# A Three-Helix Minibinder on Glycine Cleavage System Protein H

The target is bacterial glycine cleavage system protein H, and the binder is a designed minibinder of 71 residues.

Target sequence: MSNIEQYVEIEDCWVGQCGQEFYVGLLPSTIEKIGNVTFVDRIPIGKILSKGAIIGILETSKLGDWPLKSPVNALVLAFNDKLNKNPALCIACDMDENWIVKCRVQGISVISDLGEARTR

Starting binder, the first baseline: SEEARRYLRKIKIYIDDGSLELAADYIEYVLDYLDEQARRGEGDPEDAEELREALEMVREYVEYLIRRAAA

A model of the two together, with the target as the first chain:
């Protein structure tokens, strides 16, 4: 269980910090754009991804196969395994449940360096 | 099969984006998944073999594109 208190909005995503780890999920505006998510492909663990690189591909009701692009320079640590059997969690309202990936952000140790921090 | 078409569509998305290394990684992920299904006796073995053969051809093509881009 994550304990995310603050997040920033970057492109299509929110990015929240818990300790030295960052969580990435979909913003409500993104959810309105793509609709329901019926499948989330596996995202490679241990990969270093530049900002803008495809982090995964979602099957969505409004836009079909929709490439989710990384909002940050990321070292991917984990995929939310609950999405394997319940991809609709991507569009839930709870950041503890709806995150897609957990990562370290290259060169960044505090969320305020990513942008304007917001409170959950 | 429908599942095969879904994988191939996504590989094409990576390639069209110019993300050739990620395309290669995704292909390996699907091949590993097919190996695991076979170990468990899951799925239709003929469909799995057809998909594996297609993925191996696409892997060779992606590797060619990577080498060409590096030259």
């Amino acid at each position: 269980m994550s304990n995310i208190e603050q997040y920033v909005e970057i492109e299509d995503c929110w990015v929240g910090q818990c300790g030295q780890e960052f969580y990435v999920g979909l913003l409500p505006s993104t959810i309105e754009k793509i609709g329901n998510v019926t499948f989330v492909d596996r995202i490679p663990i241990g990969k270093i991804l530049s900002k803008g690189a495809i982090i995964g591909i979602l099957e969505t009701s409004k836009l079909g196969d929709w490439p989710l692009k990384s909002p940050v320079n990321a070292l991917v640590l984990a995929f939310n395994d609950k999405l394997n059997k319940n991809p609709a969690l991507c569009i839930a309202c709870d950041m503890d449940e709806n995150w897609i990936v957990k990562c370290r952000v290259q060169g960044i140790s505090v969320i305020s360096d990513l942008g304007e921090a917001r409170t959950r | 099969s429908e599942e095969a078409r879904r994988y191939l569509r996504k590989i094409k998305i990576y390639i069209d984006d110019g993300s050739l290394e990620l395309a290669a990684d995704y292909i390996e992920y699907v091949l590993d998944y097919l190996d695991e299904q076979a170990r468990r006796g899951e799925g239709d073995p003929e469909d799995a073999e057809e998909l594996r053969e297609a993925l191996e051809m696409v892997r060779e093509y992606v590797e060619y594109l990577i080498r060409r881009a590096a030259a």

Every structure and every binding outcome described here is a computed prediction, and nothing has been measured in a laboratory.

## Trial 1: glutamate in place of Ala38

Trial 1 puts glutamate in place of the binder's Ala38, on helix 2. The variant is predicted to bind about as tightly as the baseline, which stays unchanged. Ala38 has no lasting contact with the target, and neither does Glu38. The mutation exchanges a small, neutral side chain for a larger, charged one, but it does so away from the interface, which probably explains why so little changes.

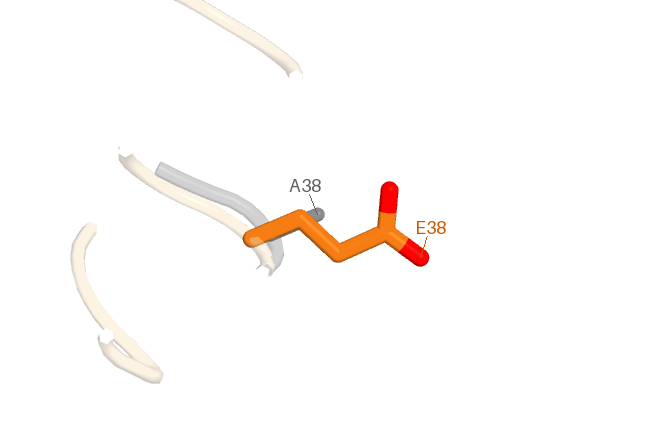
Glutamate in place of the binder's Ala38, with the old side chain gray and the new one orange; no target residue, which would be blue, is close enough to be drawn. Throughout, dashed lines are the polar contacts of just the one model drawn; only those that persist from model to model count as bonds in the text.

## Trial 2: phenylalanine in place of Ile13, tryptophan in place of Tyr14, arginine in place of Tyr29

Trial 2 combines phenylalanine in place of Ile13 and tryptophan in place of Tyr14, both on helix 1, with arginine in place of Tyr29 on helix 2. The variant scores far below the baseline in the predictions, and the baseline is kept. In the baseline, Ile13 rests against the target's Ile57 and Asp65, Tyr14 against Ile54 and Ile57, and Tyr29 against Arg42. With the three mutations, the model finds no reliable placement for the binder. The bulkier rings on helix 1 may fit poorly, and Arg29 would bring positive charge near the target's Arg42, but the trial cannot separate these effects.

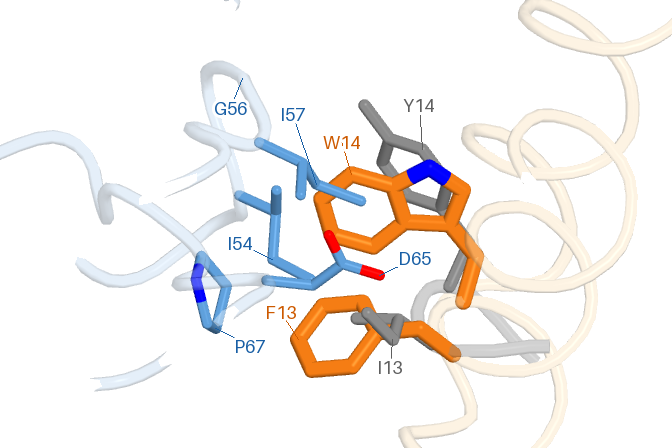
Phenylalanine in place of Ile13 and tryptophan in place of Tyr14, laid onto the earlier design's pose, near the target's Ile54, Gly56, Ile57, Asp65 and Pro67.

## Trial 3: arginine in place of Lys10, glutamine in place of Ile13, glutamate in place of Asp17

Trial 3 changes three residues of helix 1: arginine in place of Lys10, glutamine in place of Ile13 and glutamate in place of Asp17. The modelled interface deteriorates severely, so none of the mutations is carried forward. In the baseline, Lys10 forms salt bridges with the target's Asp41 and Glu59 and also touches Ile57. Ile13 covers Ile57 and Asp65, while Asp17 pairs with Lys69 and lies against Ile54. The variant has no dependable pose. Two of the swaps preserve charge, so the polar glutamine beside Ile57 is a plausible weak point, though not an isolated one.

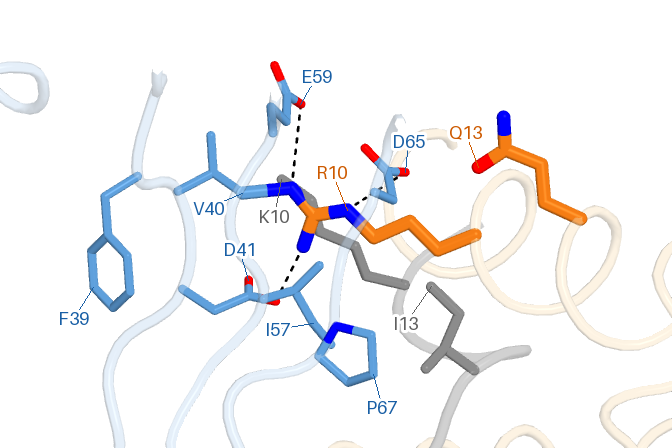
Arginine in place of Lys10 and glutamine in place of Ile13, near the target's Phe39, Val40, Asp41, Ile57, Glu59, Asp65 and Pro67.

## Trial 4: aspartate in place of Leu22, glutamate in place of Tyr29

In trial 4, aspartate takes the place of Leu22 and glutamate the place of Tyr29, both on helix 2. The variant is predicted to rank level with the baseline, which remains in use. Leu22 had packed against the target's Leu49; Asp22 makes only slight contact with Lys47 and Ile54. Position 29 shifts from Arg42 to Pro44. Elsewhere, the binder's Asp25 loses its salt bridge with Lys47, while Arg6 gains contact with Glu59. These losses and gains may roughly offset each other.

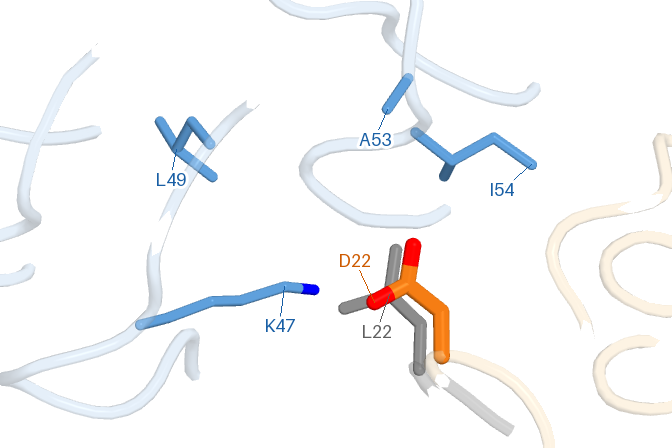
Aspartate in place of the binder's Leu22, near the target's Lys47, Leu49, Ala53 and Ile54.

## Trial 5: glycine in place of Ile13, tryptophan in place of Tyr26, aspartate in place of Tyr29

Trial 5 places glycine at Ile13 on helix 1, and tryptophan at Tyr26 and aspartate at Tyr29 on helix 2. It is predicted to bind far more weakly than the baseline, which stands. Ile13 contacts the target's Ile57 and Asp65, Tyr26 hydrogen-bonds to Asp41 and packs against it, and Tyr29 lies on Arg42. No trustworthy pose survives the changes. Glycine has no side chain with which to cover Ile57, a likely contributor, but the three mutations cannot be judged separately.

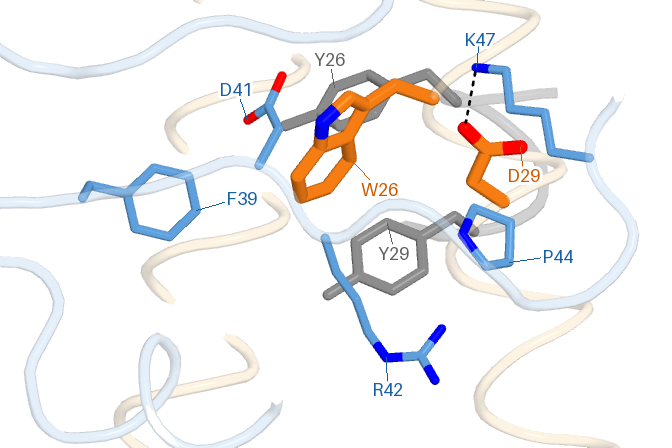
Tryptophan in place of Tyr26 and aspartate in place of Tyr29, near the target's Phe39, Asp41, Arg42, Pro44 and Lys47.

## Trial 6: phenylalanine in place of Asp17, alanine in place of Leu22

Trial 6 pairs phenylalanine in place of Asp17, on helix 1, with alanine in place of Leu22, on helix 2. The variant ranks lower than the baseline by prediction, and the baseline is retained. Phe17 still packs against the target's Ile54, but the salt bridge from Asp17 to Lys69 is gone. Ala22 loses the contact with Leu49 and only grazes Ile54. Tyr29 gains contact with Asp41. The uncharged ring cannot pair with Lys69, which may account for part of the loss; the smaller alanine may account for some too.

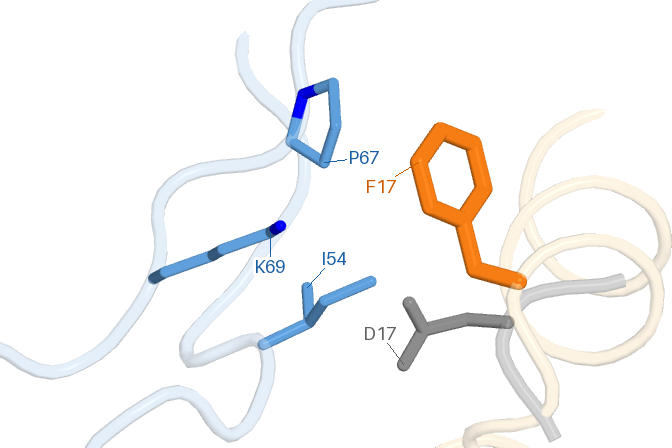
Phenylalanine in place of the binder's Asp17, near the target's Ile54, Pro67 and Lys69.

## Trial 7: glycine in place of Tyr26

Trial 7 makes one mutation, glycine in place of Tyr26 on helix 2. The modelled interface deteriorates, and the baseline keeps its tyrosine. Tyr26 both hydrogen-bonds to the target's Asp41 and packs against it. With Gly26, the binder's predicted position is no longer reliable. Glycine offers neither a ring nor a polar side chain, so the loss of the Asp41 contact is a reasonable explanation, and here no second mutation clouds it.

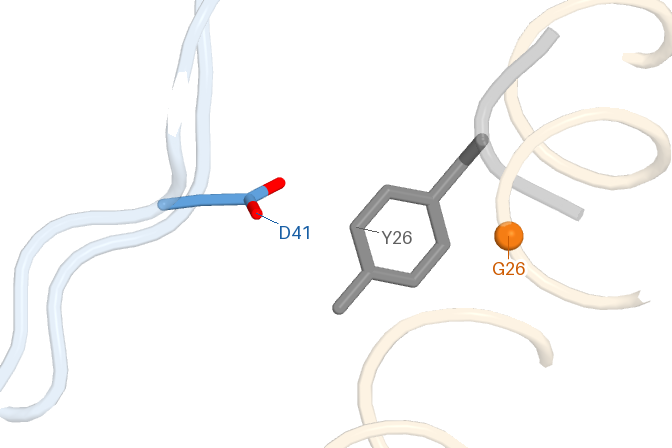
Glycine in place of the binder's Tyr26, near the target's Asp41.

## Trial 8: glutamine in place of Lys10

Trial 8 tests glutamine in place of Lys10, on helix 1, by itself. The variant is predicted to bind far more weakly, and the baseline does not change. Lys10 pairs with the target's Asp41 and Glu59 and packs against both, as well as against Ile57. Glutamine is polar but uncharged, so it cannot form those salt bridges. That probably matters at this acidic spot, where the model now fails to settle on a pose.

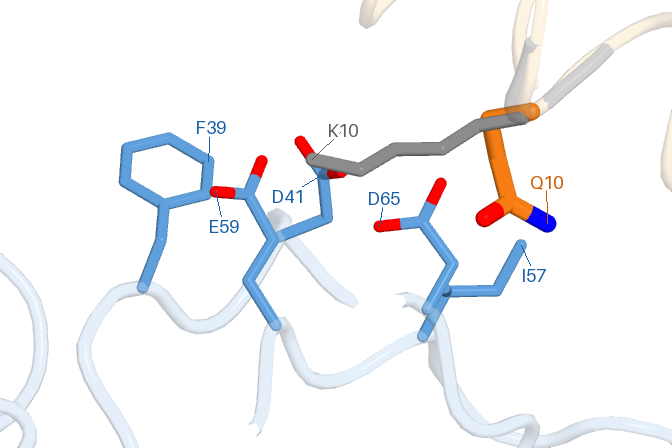
Glutamine in place of the binder's Lys10, laid onto the earlier design's pose, near the target's Phe39, Asp41, Ile57, Glu59 and Asp65.

## Trial 9: arginine in place of Glu2 and of Tyr33

Trial 9 introduces two arginines, one in place of Glu2 on helix 1 and one in place of Tyr33 on helix 2. The variant scores above the baseline in the predictions, and both mutations are carried forward. Neither original residue has a lasting contact with the target, and neither arginine gains one. The contacts therefore do not explain the improvement, and the trial does not show which arginine matters.

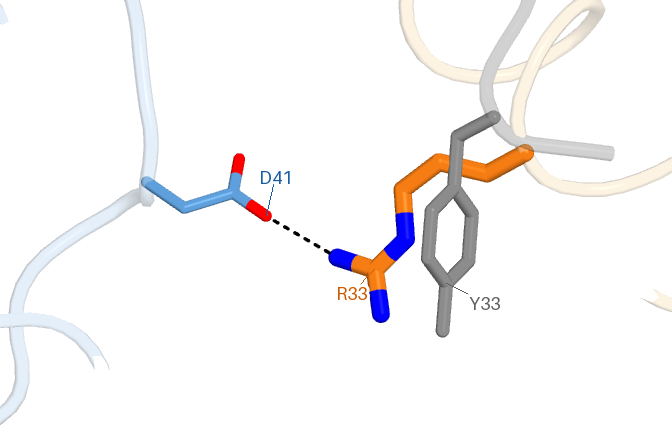
Arginine in place of the binder's Tyr33, near the target's Asp41.

## Trial 10: arginine in place of Lys10, histidine in place of Tyr14

Trial 10 places arginine at Lys10 and histidine at Tyr14, both on helix 1. The variant ranks far lower by prediction, and the baseline from trial 9 is kept. In that baseline, Lys10 pairs with the target's Glu59 and touches Ile57, while Tyr14 covers Ile54 and Ile57. The variant yields no convincing pose. Arginine keeps the positive charge, so the exchange of tyrosine for the smaller, more polar histidine beside two isoleucines may be costly, although arginine's bulk cannot be excluded.

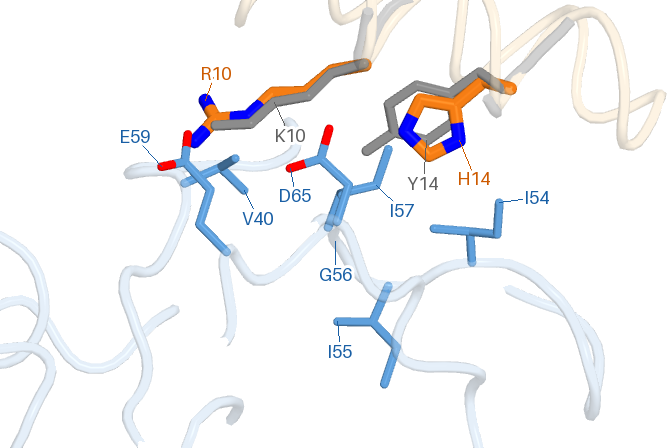
Arginine in place of Lys10 and histidine in place of Tyr14, laid onto the earlier design's pose, near the target's Val40, Ile54, Ile55, Gly56, Ile57, Glu59 and Asp65.

## Trial 11: tyrosine in place of Glu56

Trial 11 puts tyrosine in place of Glu56, on helix 3. The predicted ranking is essentially unchanged, and the mutation is not adopted. Glu56 has no steady contact with the target, and Tyr56 makes none either. Exchanging a charged residue for an aromatic one here leaves the interface contacts alone, which fits the flat result.

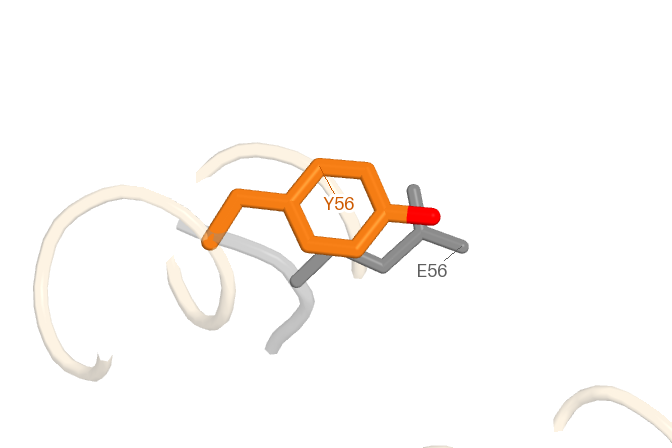
Tyrosine in place of the binder's Glu56; no target residue is close enough to be drawn.

## Trial 12: aspartate in place of Lys10, tryptophan in place of Tyr29

Trial 12 joins aspartate in place of Lys10, on helix 1, with tryptophan in place of Tyr29, on helix 2. The modelled interface deteriorates greatly, and the baseline holds. Lys10 has been pairing with the target's Glu59, and Tyr29 packing against Arg42. The variant has no confident placement. Aspartate would set negative charge against Glu59, a likely source of repulsion, though the contribution of Trp29 remains unknown.

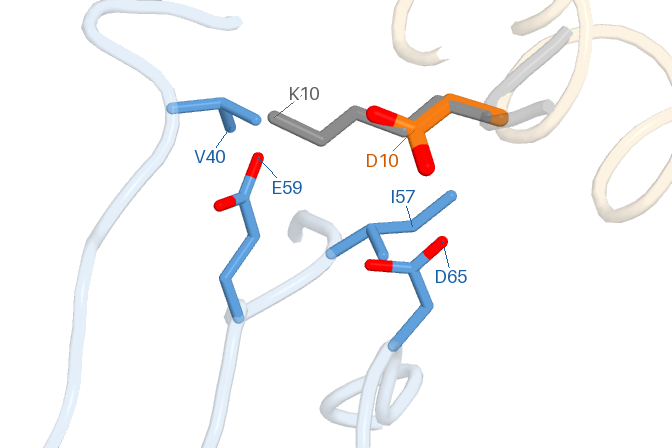
Aspartate in place of the binder's Lys10, laid onto the earlier design's pose, near the target's Val40, Ile57, Glu59 and Asp65.

## Trial 13: histidine in place of Lys10

Trial 13 makes a single mutation on helix 1, histidine in place of Lys10. The variant is predicted to bind more tightly than the baseline, and His10 is carried forward. Lys10 had a salt bridge with the target's Glu59 and contact with Ile57. His10 hydrogen-bonds to both Asp41 and Glu59 and packs against Phe39, Asp41, Ile57 and Glu59. The binder's Arg9 also gains a salt bridge with Glu59, and Asp25 gains one with Arg42. Histidine's ring, both polar and aromatic, plausibly suits a spot where acidic and hydrophobic residues meet.

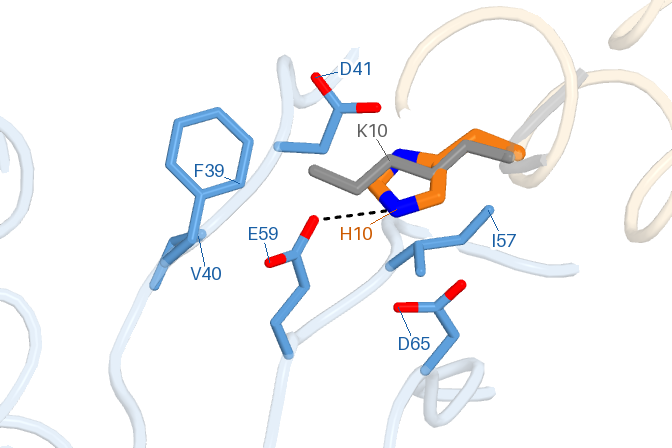
Histidine in place of the binder's Lys10, near the target's Phe39, Val40, Asp41, Ile57, Glu59 and Asp65.

## Trial 14: serine in place of Arg9, alanine in place of Ile13, phenylalanine in place of Tyr29

Trial 14 replaces Arg9 with serine and Ile13 with alanine on helix 1, and Tyr29 with phenylalanine on helix 2. It scores far below the baseline in the predictions, so the baseline with His10 remains. Arg9 forms salt bridges with the target's Glu59 and Asp65; Ile13 packs against Ile57, Asp65 and Pro67; Tyr29 covers Arg42. The model finds no stable arrangement for the variant. Serine carries no charge to pair with the two acids, a probable but not isolated cause.

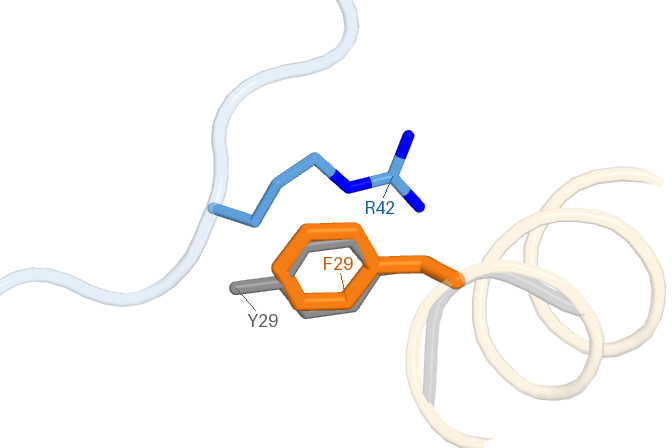
Phenylalanine in place of the binder's Tyr29, laid onto the earlier design's pose, near the target's Arg42.

## Trial 15: tryptophan in place of Asp17

Trial 15 puts tryptophan in place of Asp17, on helix 1. The variant is predicted to bind far more weakly, and Asp17 stays in the baseline. Trp17 does pack against the target's Ile54, Ile57 and Pro67, but the salt bridge with Lys69 disappears. Around it, Tyr14 leaves Ile54 for Gly56 and forms new hydrogen bonds to Asp41 and the backbone of Ile57, while Leu22 loses Lys47 and Leu49. The larger surface contact seems not to repay the lost charge pair and the disturbed neighbours.

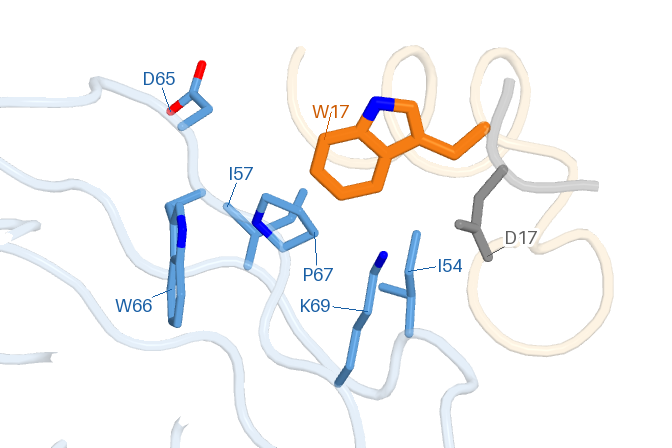
Tryptophan in place of the binder's Asp17, near the target's Ile54, Ile57, Asp65, Trp66, Pro67 and Lys69.

## Trial 16: asparagine in place of Asp25

Trial 16 places asparagine at Asp25, on helix 2. The modelled interface deteriorates sharply, and the baseline is unaltered. Asp25 forms salt bridges with the target's Arg42 and Lys47 and packs against Lys47; Asn25 has only a faint contact with Lys47. The two side chains are similar in size, so the missing negative charge is the likely reason.

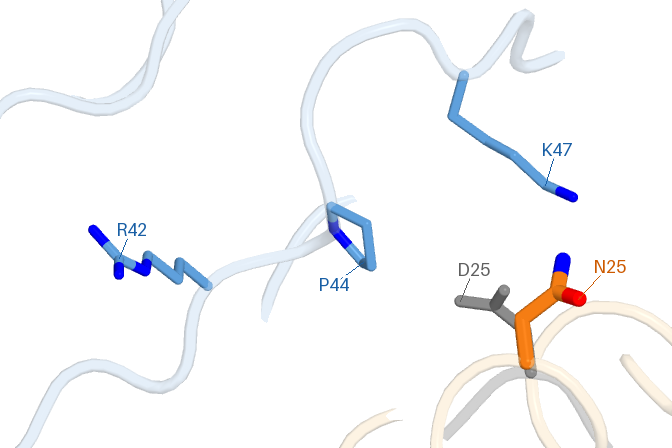
Asparagine in place of the binder's Asp25, near the target's Arg42, Pro44 and Lys47.

## Trial 17: leucine in place of Arg9, histidine in place of Tyr14, lysine in place of Tyr26

Trial 17 combines leucine in place of Arg9 and histidine in place of Tyr14, on helix 1, with lysine in place of Tyr26, on helix 2. The variant ranks far lower by prediction, and the baseline is kept. Leu9 loses both salt bridges, to the target's Glu59 and Asp65, and only skims Asp65. His14 keeps Ile57 and hydrogen-bonds to Asp41 but loses Ile54. Lys26 forms a salt bridge with Asp41, while His10 loses its own contacts there. Leucine's lack of charge beside two acids may weigh heavily, but the mutations are not separated.

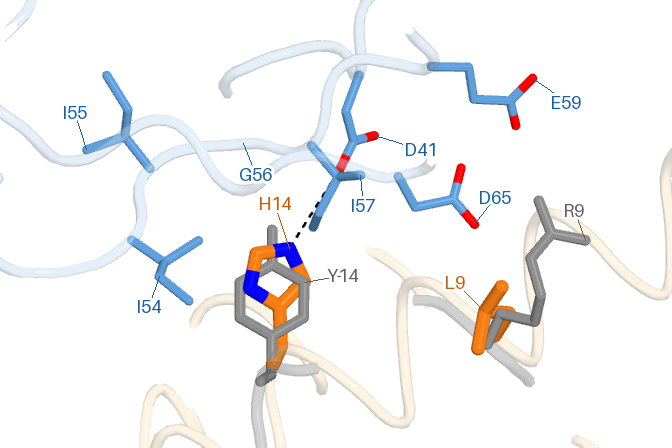
Leucine in place of Arg9 and histidine in place of Tyr14, near the target's Asp41, Ile54, Ile55, Gly56, Ile57, Glu59 and Asp65.

## Trial 18: leucine in place of Ala24, tyrosine in place of Glu56, isoleucine in place of Val58

Trial 18 puts leucine in place of Ala24 on helix 2, with tyrosine in place of Glu56 and isoleucine in place of Val58 on helix 3. The variant scores above the baseline in the predictions, and all three mutations are carried forward. None of these positions has a steady contact with the target before or after, so the contacts do not explain the gain. Tyr56 alone made no difference in trial 11, on an earlier baseline, but the shares of Leu24 and Ile58 are unresolved.

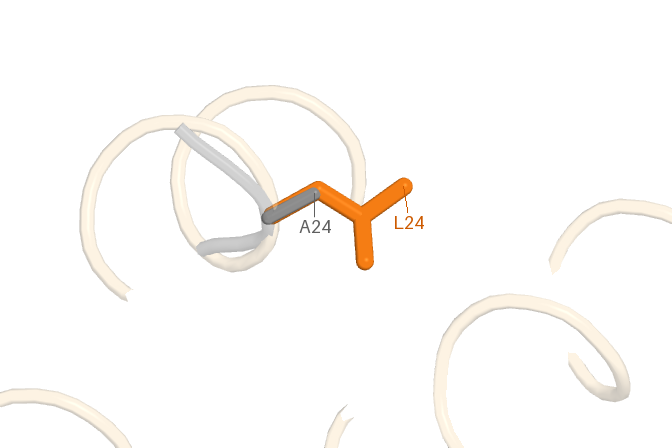
Leucine in place of the binder's Ala24; no target residue is close enough to be drawn.

## The best design

The variant from trial 18 is the overall best, and it is predicted to bind far more tightly than the starting design. It carries Arg2, His10, Leu24, Arg33, Tyr56 and Ile58.

Final binder: SREARRYLRHIKIYIDDGSLELALDYIEYVLDRLDEQARRGEGDPEDAEELREALYMIREYVEYLIRRAAA

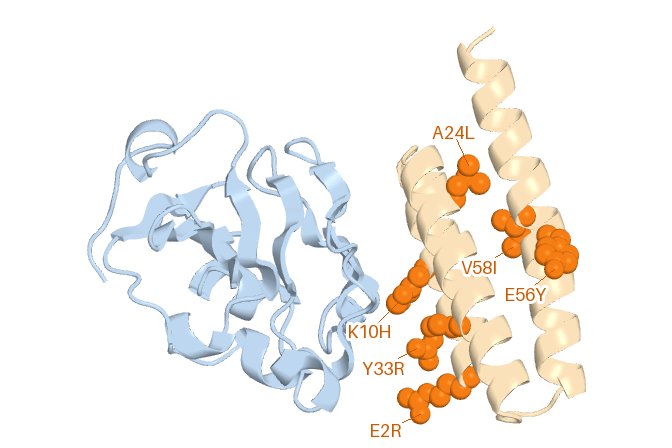
The whole final complex, with the target pale blue, the binder pale orange and the side chains that differ from the start shown as orange spheres.

## What this target wants from a binder

The predictions favor a binder whose charges complement the target's. Near the target's Asp41, Glu59 and Asp65, position 10 does best with histidine; lysine serves, glutamine alone fails badly, and arginine and aspartate fail in company with other mutations. Arg9 is best kept, since serine and leucine appear only in failing combinations. Arg6, which pairs with Glu59, is untested.

Facing the target's basic residues, the binder needs acids. Asp17 pairs with Lys69, and neither aromatic replacement makes up for it; glutamate fails only alongside other changes. Asp25 pairs with Arg42 and Lys47, and asparagine alone is costly, although trial 4 tolerates the loss of the Lys47 bridge.

Between these charges, Ile13 and Tyr14 cover the target's Ile57, with Tyr14 also reaching Ile54. Their replacements all fail, but always in combination, so keeping them is prudent rather than proven. Tyr26 should stay to engage Asp41, as glycine alone weakens the prediction. Leu22 and Tyr29 look more forgiving, since Asp22 and Glu29 together change little, yet other replacements there occur in losing combinations.

The main things to avoid are uncharged side chains where a salt bridge is available, and extra aromatic bulk at position 17. Positions away from the interface also deserve attention: some changes there are neutral, while others bring predicted gains that the contacts cannot explain.